# A nanobody against a Synechocystis nucleotidyl transferase domain

The binder covered three neighbouring patches of its target, a polymerase nucleotidyl transferase domain-containing protein from Synechocystis. The nanobody's framework lay along an N-terminal helix, CDR2 reached from there to a short helix and its adjoining loop, and CDR3 met the last helix and C-terminal tail.

Target sequence: MATSNLFSQFTLADTLTKLRADLEKRYGDRLAKVILFGSQARGEAESTSDVDILVVLKGKVDPVAEINANSNWLSDFCLETEQLVNCLYLSDTDFAHEDTALLKNIRREGILL

Starting nanobody: QVQLQESGGGLVQAGGSLRLSCAASGSIGSMTLVGWYRQAPGKQRELVAAIIGGRRTIYANSVKGRFTISRDNAANTVYLQMNSLKPEDTAVYYCNVQIRDDDGEIDDYWGQGTQVTVSS

Predicted starting complex, target first:
């Protein structure tokens, strides 16, 4: 198996740059926020930890359908960057109003990209 | 409300050094991120360096080993030391600071940018 992160030209910073750019291209004006959360956002992770991303979109969002619609793109992204990136999708309305433990953590520790 | 002022940019020969400063004004709480971005004409904005969670530094591969991000909390200032500069480092450099308010809202602040030009 390849020594992916040692031979990758993508650091975390590079991965976040490309991710934001690719999401802007995919969603255009519909893209409200891209938020890094989890151990990477807390500054606690090793560089090989998963990269957890919340994508906040304007308008109606079915989170499961959105994951499915992006699965091929995200798989190619992860192969190219050699990073494990997980994306969740939510409407801006639900992000503002839902009070789940997960969203409370993201609002508390998340970093806008 | 926070305002950010970048300084330290300019024209420098390849191989030279510059130190960018980003001074914050106004009342700031605990910063969750401080970072430097750059954008060259016709290119996308690139995250160059950041301090995450007040302790972890990250860098773009193109600047690793040459650039160092740091901050002085007493002076409320973030620095980017840029050594061994190359023409491809030519860009407008922007400081970004993110602050969490008590309600968990992310307040996202940007400087106006400072030009760095590296001549060959």
């Amino acid at each position: 198996m390849a020594t992916s992160n040692l031979f990758s030209q993508f650091t975390l910073a590079d991965t976040l740059t490309k991710l934001r750019a690719d999401l802007e291209k995919r969603y255009g004006d519909r893209l409200a926020k891209v938020i890094l959360f989890g151990s990477q956002a807390r500054g606690e992770a090793e560089s090989t930890s998963d990269v957890d991303i919340l994508v906040v979109l304007k308008g109606k969002v079915d989170p499961v359908a959105e994951i499915n619609a992006n699965s091929n793109w995200l798989s190619d992204f992860c192969l190219e960057t050699e990073q494990l990136v997980n994306c969740l999708y939510l409407s801006d309305t639900d992000f503002a109003h839902e009070d789940t433990a997960l969203l409370k953590n993201i609002r508390r520790e998340g970093i806008l990209l | 409300q926070v305002q950010l002022q970048e300084s330290g940019g300019g024209l420098v020969q390849a191989g030279g050094s510059l130190r960018l400063s980003c001074a914050a004004s106004g009342s700031i709480g605990s910063m969750t991120l401080v970072g430097w971005y750059r954008q060259a004409p016709g290119k996308q904005r690139e995250l160059v360096a950041a301090i995450i969670g007040g302790r972890r530094t990250i860098y773009a591969n193109s600047v690793k080993g040459r650039f160092t991000i740091s901050r002085d909390n007493a002076a409320n200032t973030v620095y980017l030391q840029m050594n061994s500069l190359k023409p491809e480092d030519t860009a407008v450099y922007y400081c970004n600071v993110q602050i969490r308010d008590d309600d968990g809202e992310i307040d996202d602040y940007w400087g106006q940018g400072t030009q760095v030009t590296v001549s060959s």

All structures and binding outcomes here were computed, and none was measured. Numbering is sequential along each chain, with no antibody scheme, and residues are the nanobody's unless assigned to the target. Each trial was compared with the reference, the best design up to that point.

## CDR3 and the target's C-terminal end

The first trial, Arg56Tyr/Arg100Tyr/Ile106Pro, ranked far worse than the starting design. In CDR3, Arg100 had hydrogen-bonded to the backbone of target Arg107, Arg108 and Gly110, whereas tyrosine only rested against target Arg108. In CDR2, Tyr56 gave up bonds to target Gln40 and Ala45, and back in CDR3, Pro106 left target Leu112. Arginine suits the exposed carbonyls at a helix end, so losing it probably contributed.

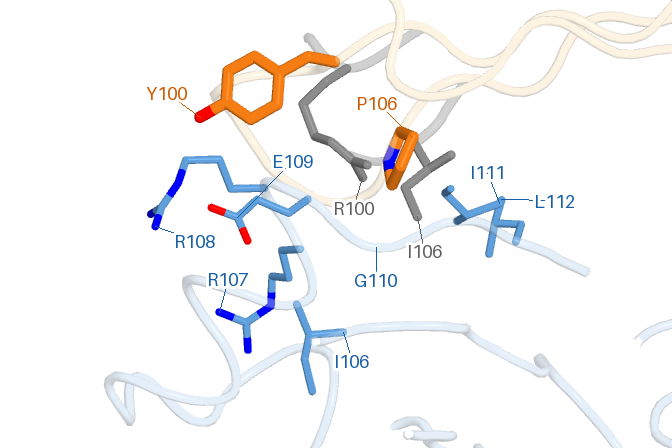
Arg100Tyr and Ile106Pro beside target Arg107 to Leu112, with old side chains gray, new ones orange and target residues blue. Only one of the repeated predictions is pictured each time, with dashes for its possible hydrogen bonds; the text goes by what most predictions agree on, which may be fewer bonds.

Gln98Trp/Ile106Trp/Asp108Arg was predicted to destabilize the complex severely. All three original side chains had lain against target Leu112, with Gln98 also bonding to its backbone. The variant could not be placed reliably, so crowding by the larger residues was only a guess.

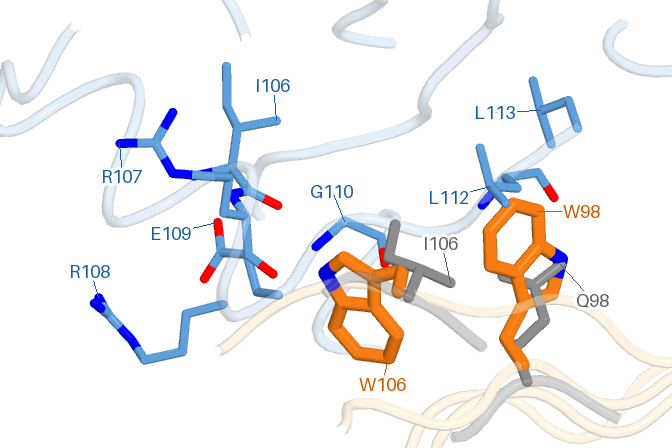
Ile106Trp and Gln98Trp near target Gly110 and Leu112, with the variant laid onto the earlier pose.

Ile58Leu/Arg100Leu/Asp108Glu came out far behind in the prediction. Leu100 touched target Arg108, but a hydrocarbon side chain could not replace arginine's hydrogen bonds. Leu58, in CDR2, kept target Leu12 and lost target Ala13, while Glu108 met target Leu112 as aspartate had.

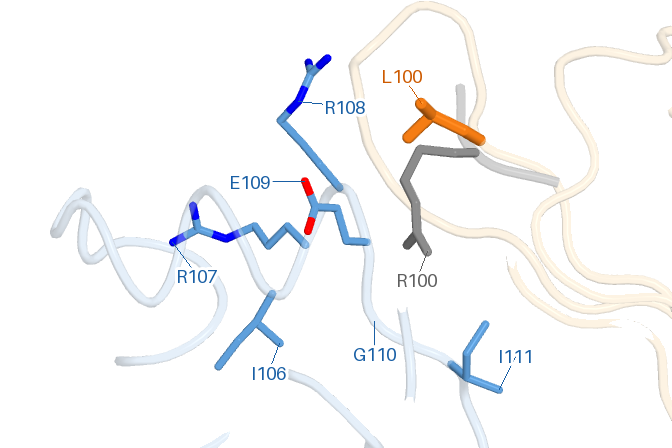
Arg100Leu beside target Arg107 to Gly110.

Arg55Ser/Tyr59Asn/Gln98Lys also ranked much worse. The original residues had hydrogen-bonded to target Gly43, Thr11 and Leu112, respectively, spanning all three patches. No dependable binding arrangement emerged, leaving the cause unresolved.

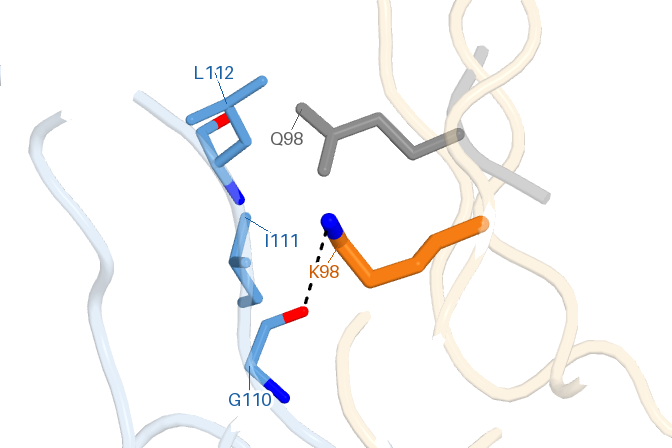
Gln98Lys beside target Gly110, Ile111 and Leu112.

## CDR2 on the Gly43 loop, and neighbouring contacts

Met31Ala/Arg56Lys came out ahead in the prediction and became the reference. Neither residue at CDR1 position 31 made a steady contact. Lys56 stayed on target Gly43 and bonded to the backbone of target Ala45, but lost target Gln40. Arg55 gained packing on target Gly43 and Gln98 on target Ile111, while Arg100 shed some contacts. This mixed exchange did not clearly explain the gain.

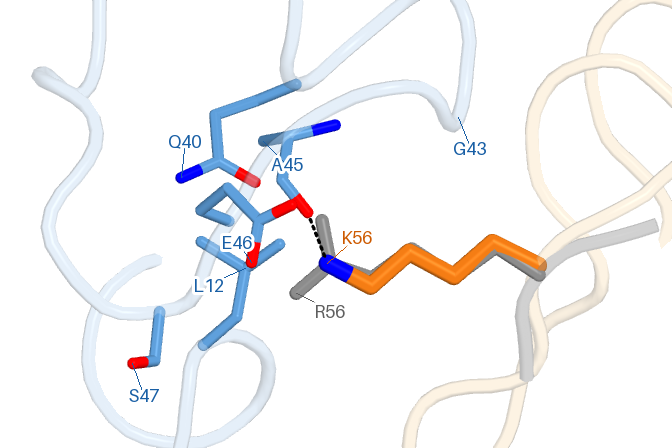
Arg56Lys among target Gln40, Gly43 and Ala45.

Thr32Leu/Arg100Asn/Glu105Asp left the ranking about level, and the reference stayed. Asn100 preserved the hydrogen bond to the backbone of target Arg108, suggesting that a neutral donor could serve here. Leu32 reached target Glu109 from CDR1, and Asp105 only grazed target Arg107.

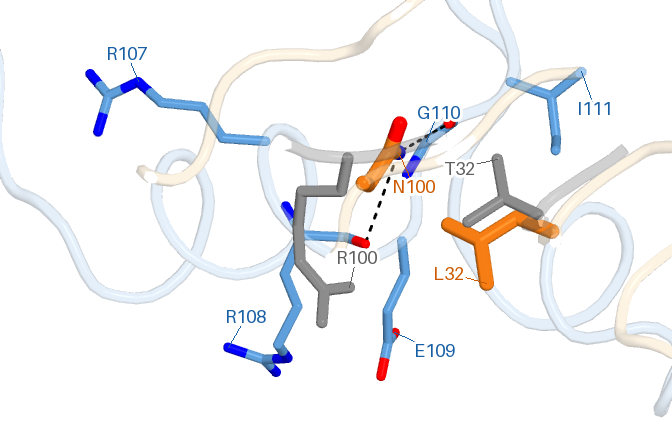
Arg100Asn and Thr32Leu beside target Arg108 and Glu109.

Lys56His/Asp108Met was expected to hurt binding. Histidine, shorter and stiffer than lysine, stayed on target Gly43 without bonding to target Ala45, and Arg55 lost its packing on that glycine. Met108 kept the contact with target Leu112, so the visible losses lay in CDR2.

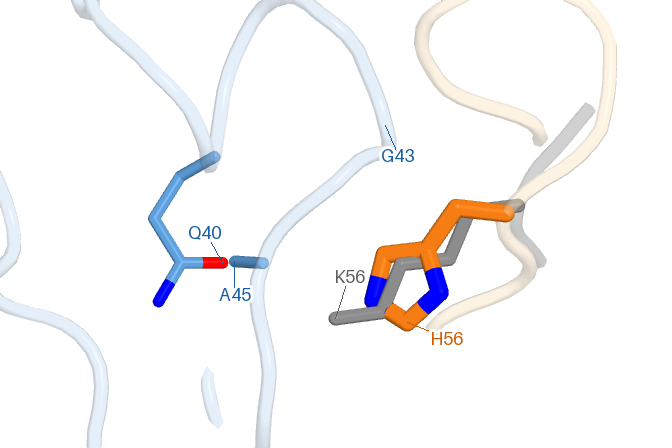
Lys56His near target Gln40, Gly43 and Ala45.

With Arg55Tyr/Lys56Ser/Gln98Ser, the design ranked far worse. Uncharged Tyr55 forfeited the reference's salt bridge to target Glu44, and Ser56 lost the bond to target Ala45. Ser98 seemed too short for the tail, merely brushing target Leu112 where glutamine had both packed and hydrogen-bonded.

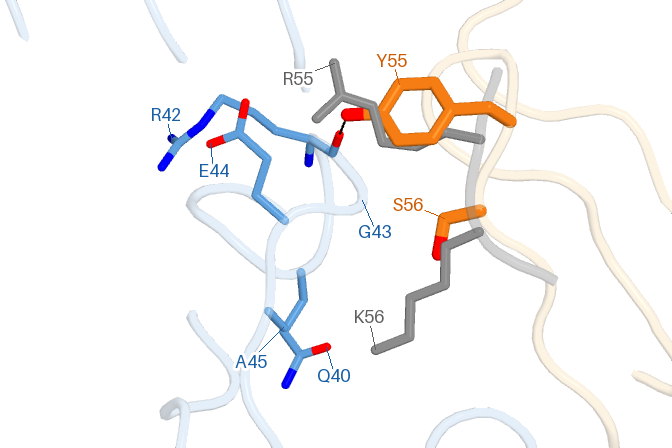
Arg55Tyr and Lys56Ser beside target Gly43, Glu44 and Ala45.

Leu33Phe/Ile58Phe/Arg100Gln fell behind in the prediction. Gln100 bonded to the backbone of target Arg108 and Gly110, and Phe33, in CDR1, kept target Ile111. However, Phe58 lost target Ala13, as leucine had, and Arg55 lost target Gly43 and Glu44. Isoleucine's branched shape may have seated CDR2 better.

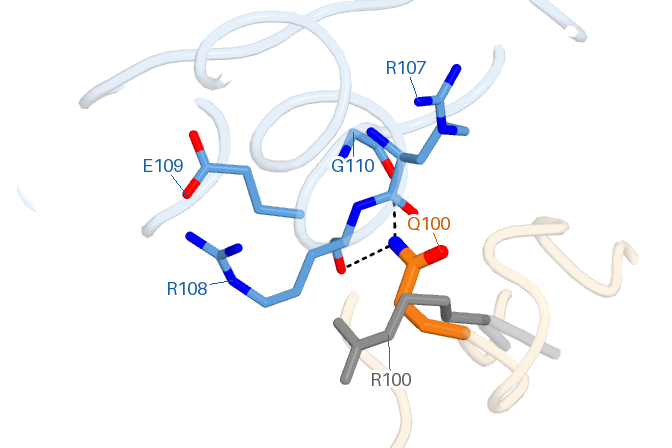
Arg100Gln beside target Arg108 and Gly110.

Thr32Pro/Tyr59Ser ranked worse. Position 32 remained marginal to the interface, and Ser59 kept the bond to target Thr11, which used the nanobody's backbone. The contacts did not account for the drop, although proline or the loss of an aromatic ring could have disturbed the loops.

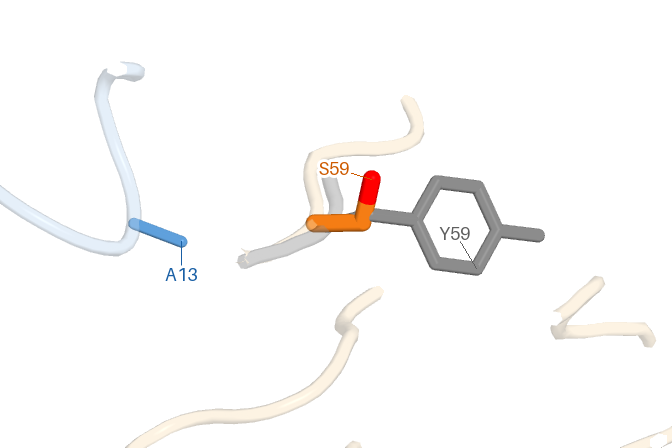
Tyr59Ser near target Ala13.

## Target Ala41 and the rim around Arg107

Gly53Asn/Ile106Val/Asp108Glu was predicted to stabilize the complex, and all three replacements were carried into the reference. Where glycine had hardly reached the target, Asn53 used its amide to bond to the backbone of target Ala41 and packed on target Arg42. Val106 traded target Gly110 and Leu112 for target Arg108 and Glu109, adding a main-chain hydrogen bond with target Arg107. Glu108 stayed on target Leu112, and Arg55 gained a bond to the backbone of target Arg42. Both loops looked better seated, though no single replacement could be credited.

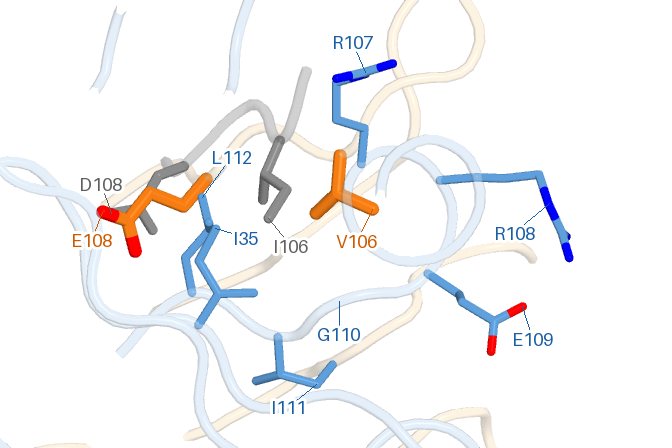
Ile106Val and Asp108Glu beside target Arg107 to Leu112.

Thr32Leu/Glu105Asp/Asp107Val made no appreciable difference to the ranking and was not kept. In the new reference, Glu105 formed a salt bridge with target Arg107, which the shorter aspartate lost. Leu32 again reached target Glu109, while Val107 gave up a faint contact with target Leu112. These changes were apparently minor or cancelled out.

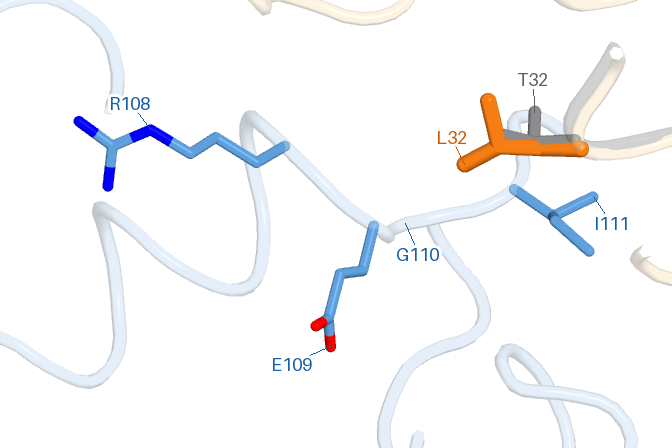
Thr32Leu near target Glu109 and Ile111.

Thr32Leu/Lys56Ala/Arg100Asn finished about even in the prediction, leaving the reference in place. Lys56 by now only packed on target Gly43, which alanine also managed. Asn100 held the backbone of target Arg108 and Leu32 met target Glu109, although Val106 lost its main-chain bond. Neither positive charge appeared essential.

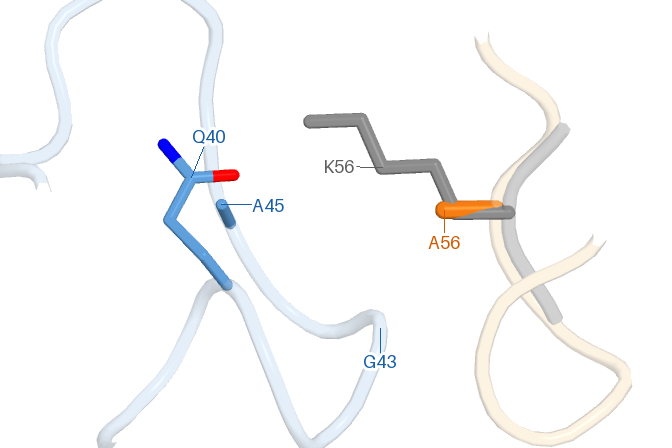
Lys56Ala near target Gln40, Gly43 and Ala45.

Leu33Val/Lys56Leu/Gly104Ser was predicted to weaken the complex. Val33 and Leu56 kept target Ile111 and Gly43, respectively, and CDR3 position 104 stayed peripheral. Ile52 lost target Gly43 and Val106 its main-chain bond, while Arg100 gained contacts. Since the trial before had tolerated losing that bond, the contacts offered no clear explanation.

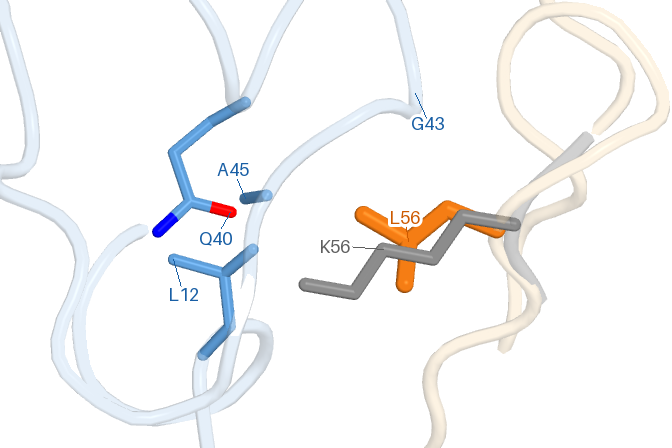
Lys56Leu near target Gln40, Gly43 and Ala45.

## Target Ile111, Leu112 and the adjoining helix

Gln98Tyr/Gly104Lys/Glu108Asn ranked worse. The nanobody adopted a different pose, with Tyr98 against target Asn72, Ser75, Asp76 and Leu79, and Asn108 bonding to target Ser71 and Asn72. Lys104 found no steady partner. Positions 98 and 108 had both held target Leu112, so changing them together may have released the tail.

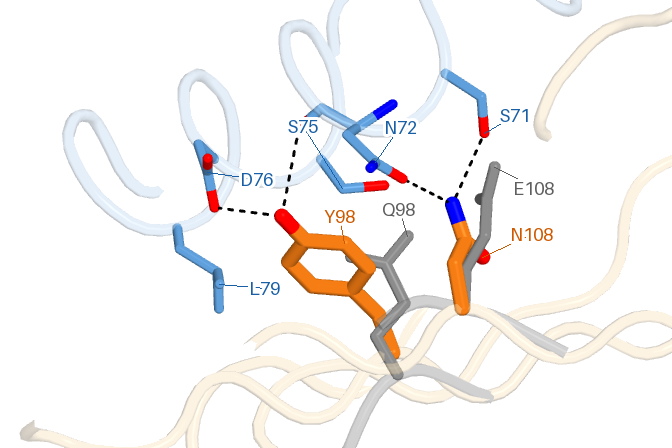
Gln98Tyr and Glu108Asn near target Ser71, Asn72 and Asp76, with the old binder laid onto the new pose.

Asn53Pro/Arg100Ala/Val106Ser was expected to hurt considerably. Pro53 and Ala100, lacking side-chain donors, lost the bonds to the backbone of target Ala41 and Arg108. Ser106 exchanged its bond with target Arg107 for one to target Gly110. Ile52 and Arg55 also lost contacts around target Ala41 to Gly43, suggesting that both loops had loosened.

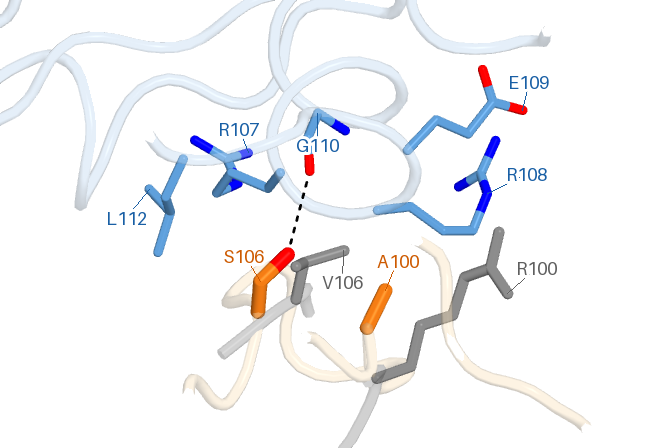
Val106Ser and Arg100Ala beside target Arg107 to Gly110 and Leu112.

Tyr59Phe/Gln98Leu/Asp107Tyr landed far behind in the prediction. Leu98 packed on target Ile111 and Leu112 but could not supply glutamine's hydrogen bond, a plausible cost. Phe59 kept its backbone bond to target Thr11, Tyr107 made no lasting contact, and Val106 lost its bond to target Arg107.

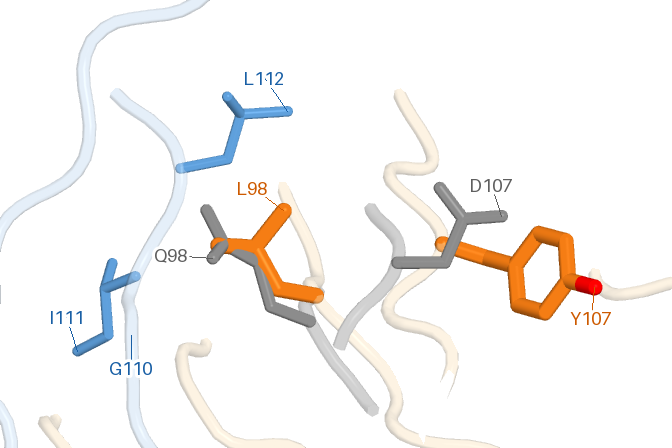
Gln98Leu and Asp107Tyr near target Gly110, Ile111 and Leu112.

Leu33Phe/Glu105Asp ranked about the same as the reference, which was retained. Phenylalanine covered target Ile111 as leucine had, and aspartate again dropped the salt bridge to target Arg107, suggesting that this ion pair contributed little.

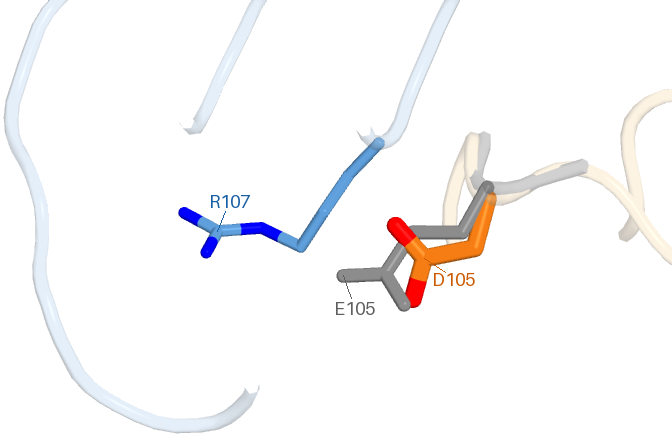
Glu105Asp beside target Arg107.

## The whole interface

The best design carried Met31Ala/Gly53Asn/Arg56Lys/Ile106Val/Asp108Glu. It ranked better than the start, and its interface was predicted with confidence.

Final nanobody: QVQLQESGGGLVQAGGSLRLSCAASGSIGSATLVGWYRQAPGKQRELVAAIINGRKTIYANSVKGRFTISRDNAANTVYLQMNSLKPEDTAVYYCNVQIRDDDGEVDEYWGQGTQVTVSS

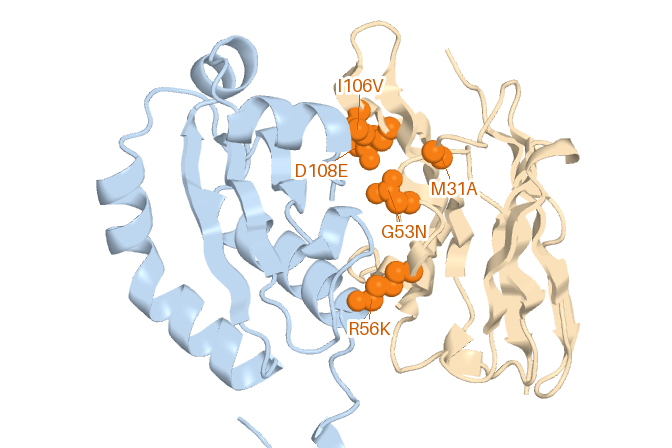
The final complex, with the target pale blue, the binder pale orange and the changed side chains as orange spheres.

The predictions favored polar side chains that reach the target's exposed backbone, supported by compact hydrophobic packing. Because replacements always came in groups, individual preferences remain inferences.

In CDR3, they favored Gln98 on target Ile111 and Leu112, and arginine or asparagine at position 100 bonding to target Arg108, with Val106 and Glu108 alongside. In CDR2, they favored Asn53 on target Ala41, Arg55 near target Glu44, lysine or alanine at position 56, and Ile58 on target Leu12 and Ala13. Leucine or phenylalanine at position 33 suited target Ile111. Framework residues Leu47 and Asn61, which bonded to the N-terminal helix, were never varied.

The changes to avoid, on these predictions, were replacing Gln98, Arg55, Ile58 or Tyr59, putting tyrosine, leucine or alanine at position 100, and placing a ring at position 56. Every variant containing one of these ranked worse.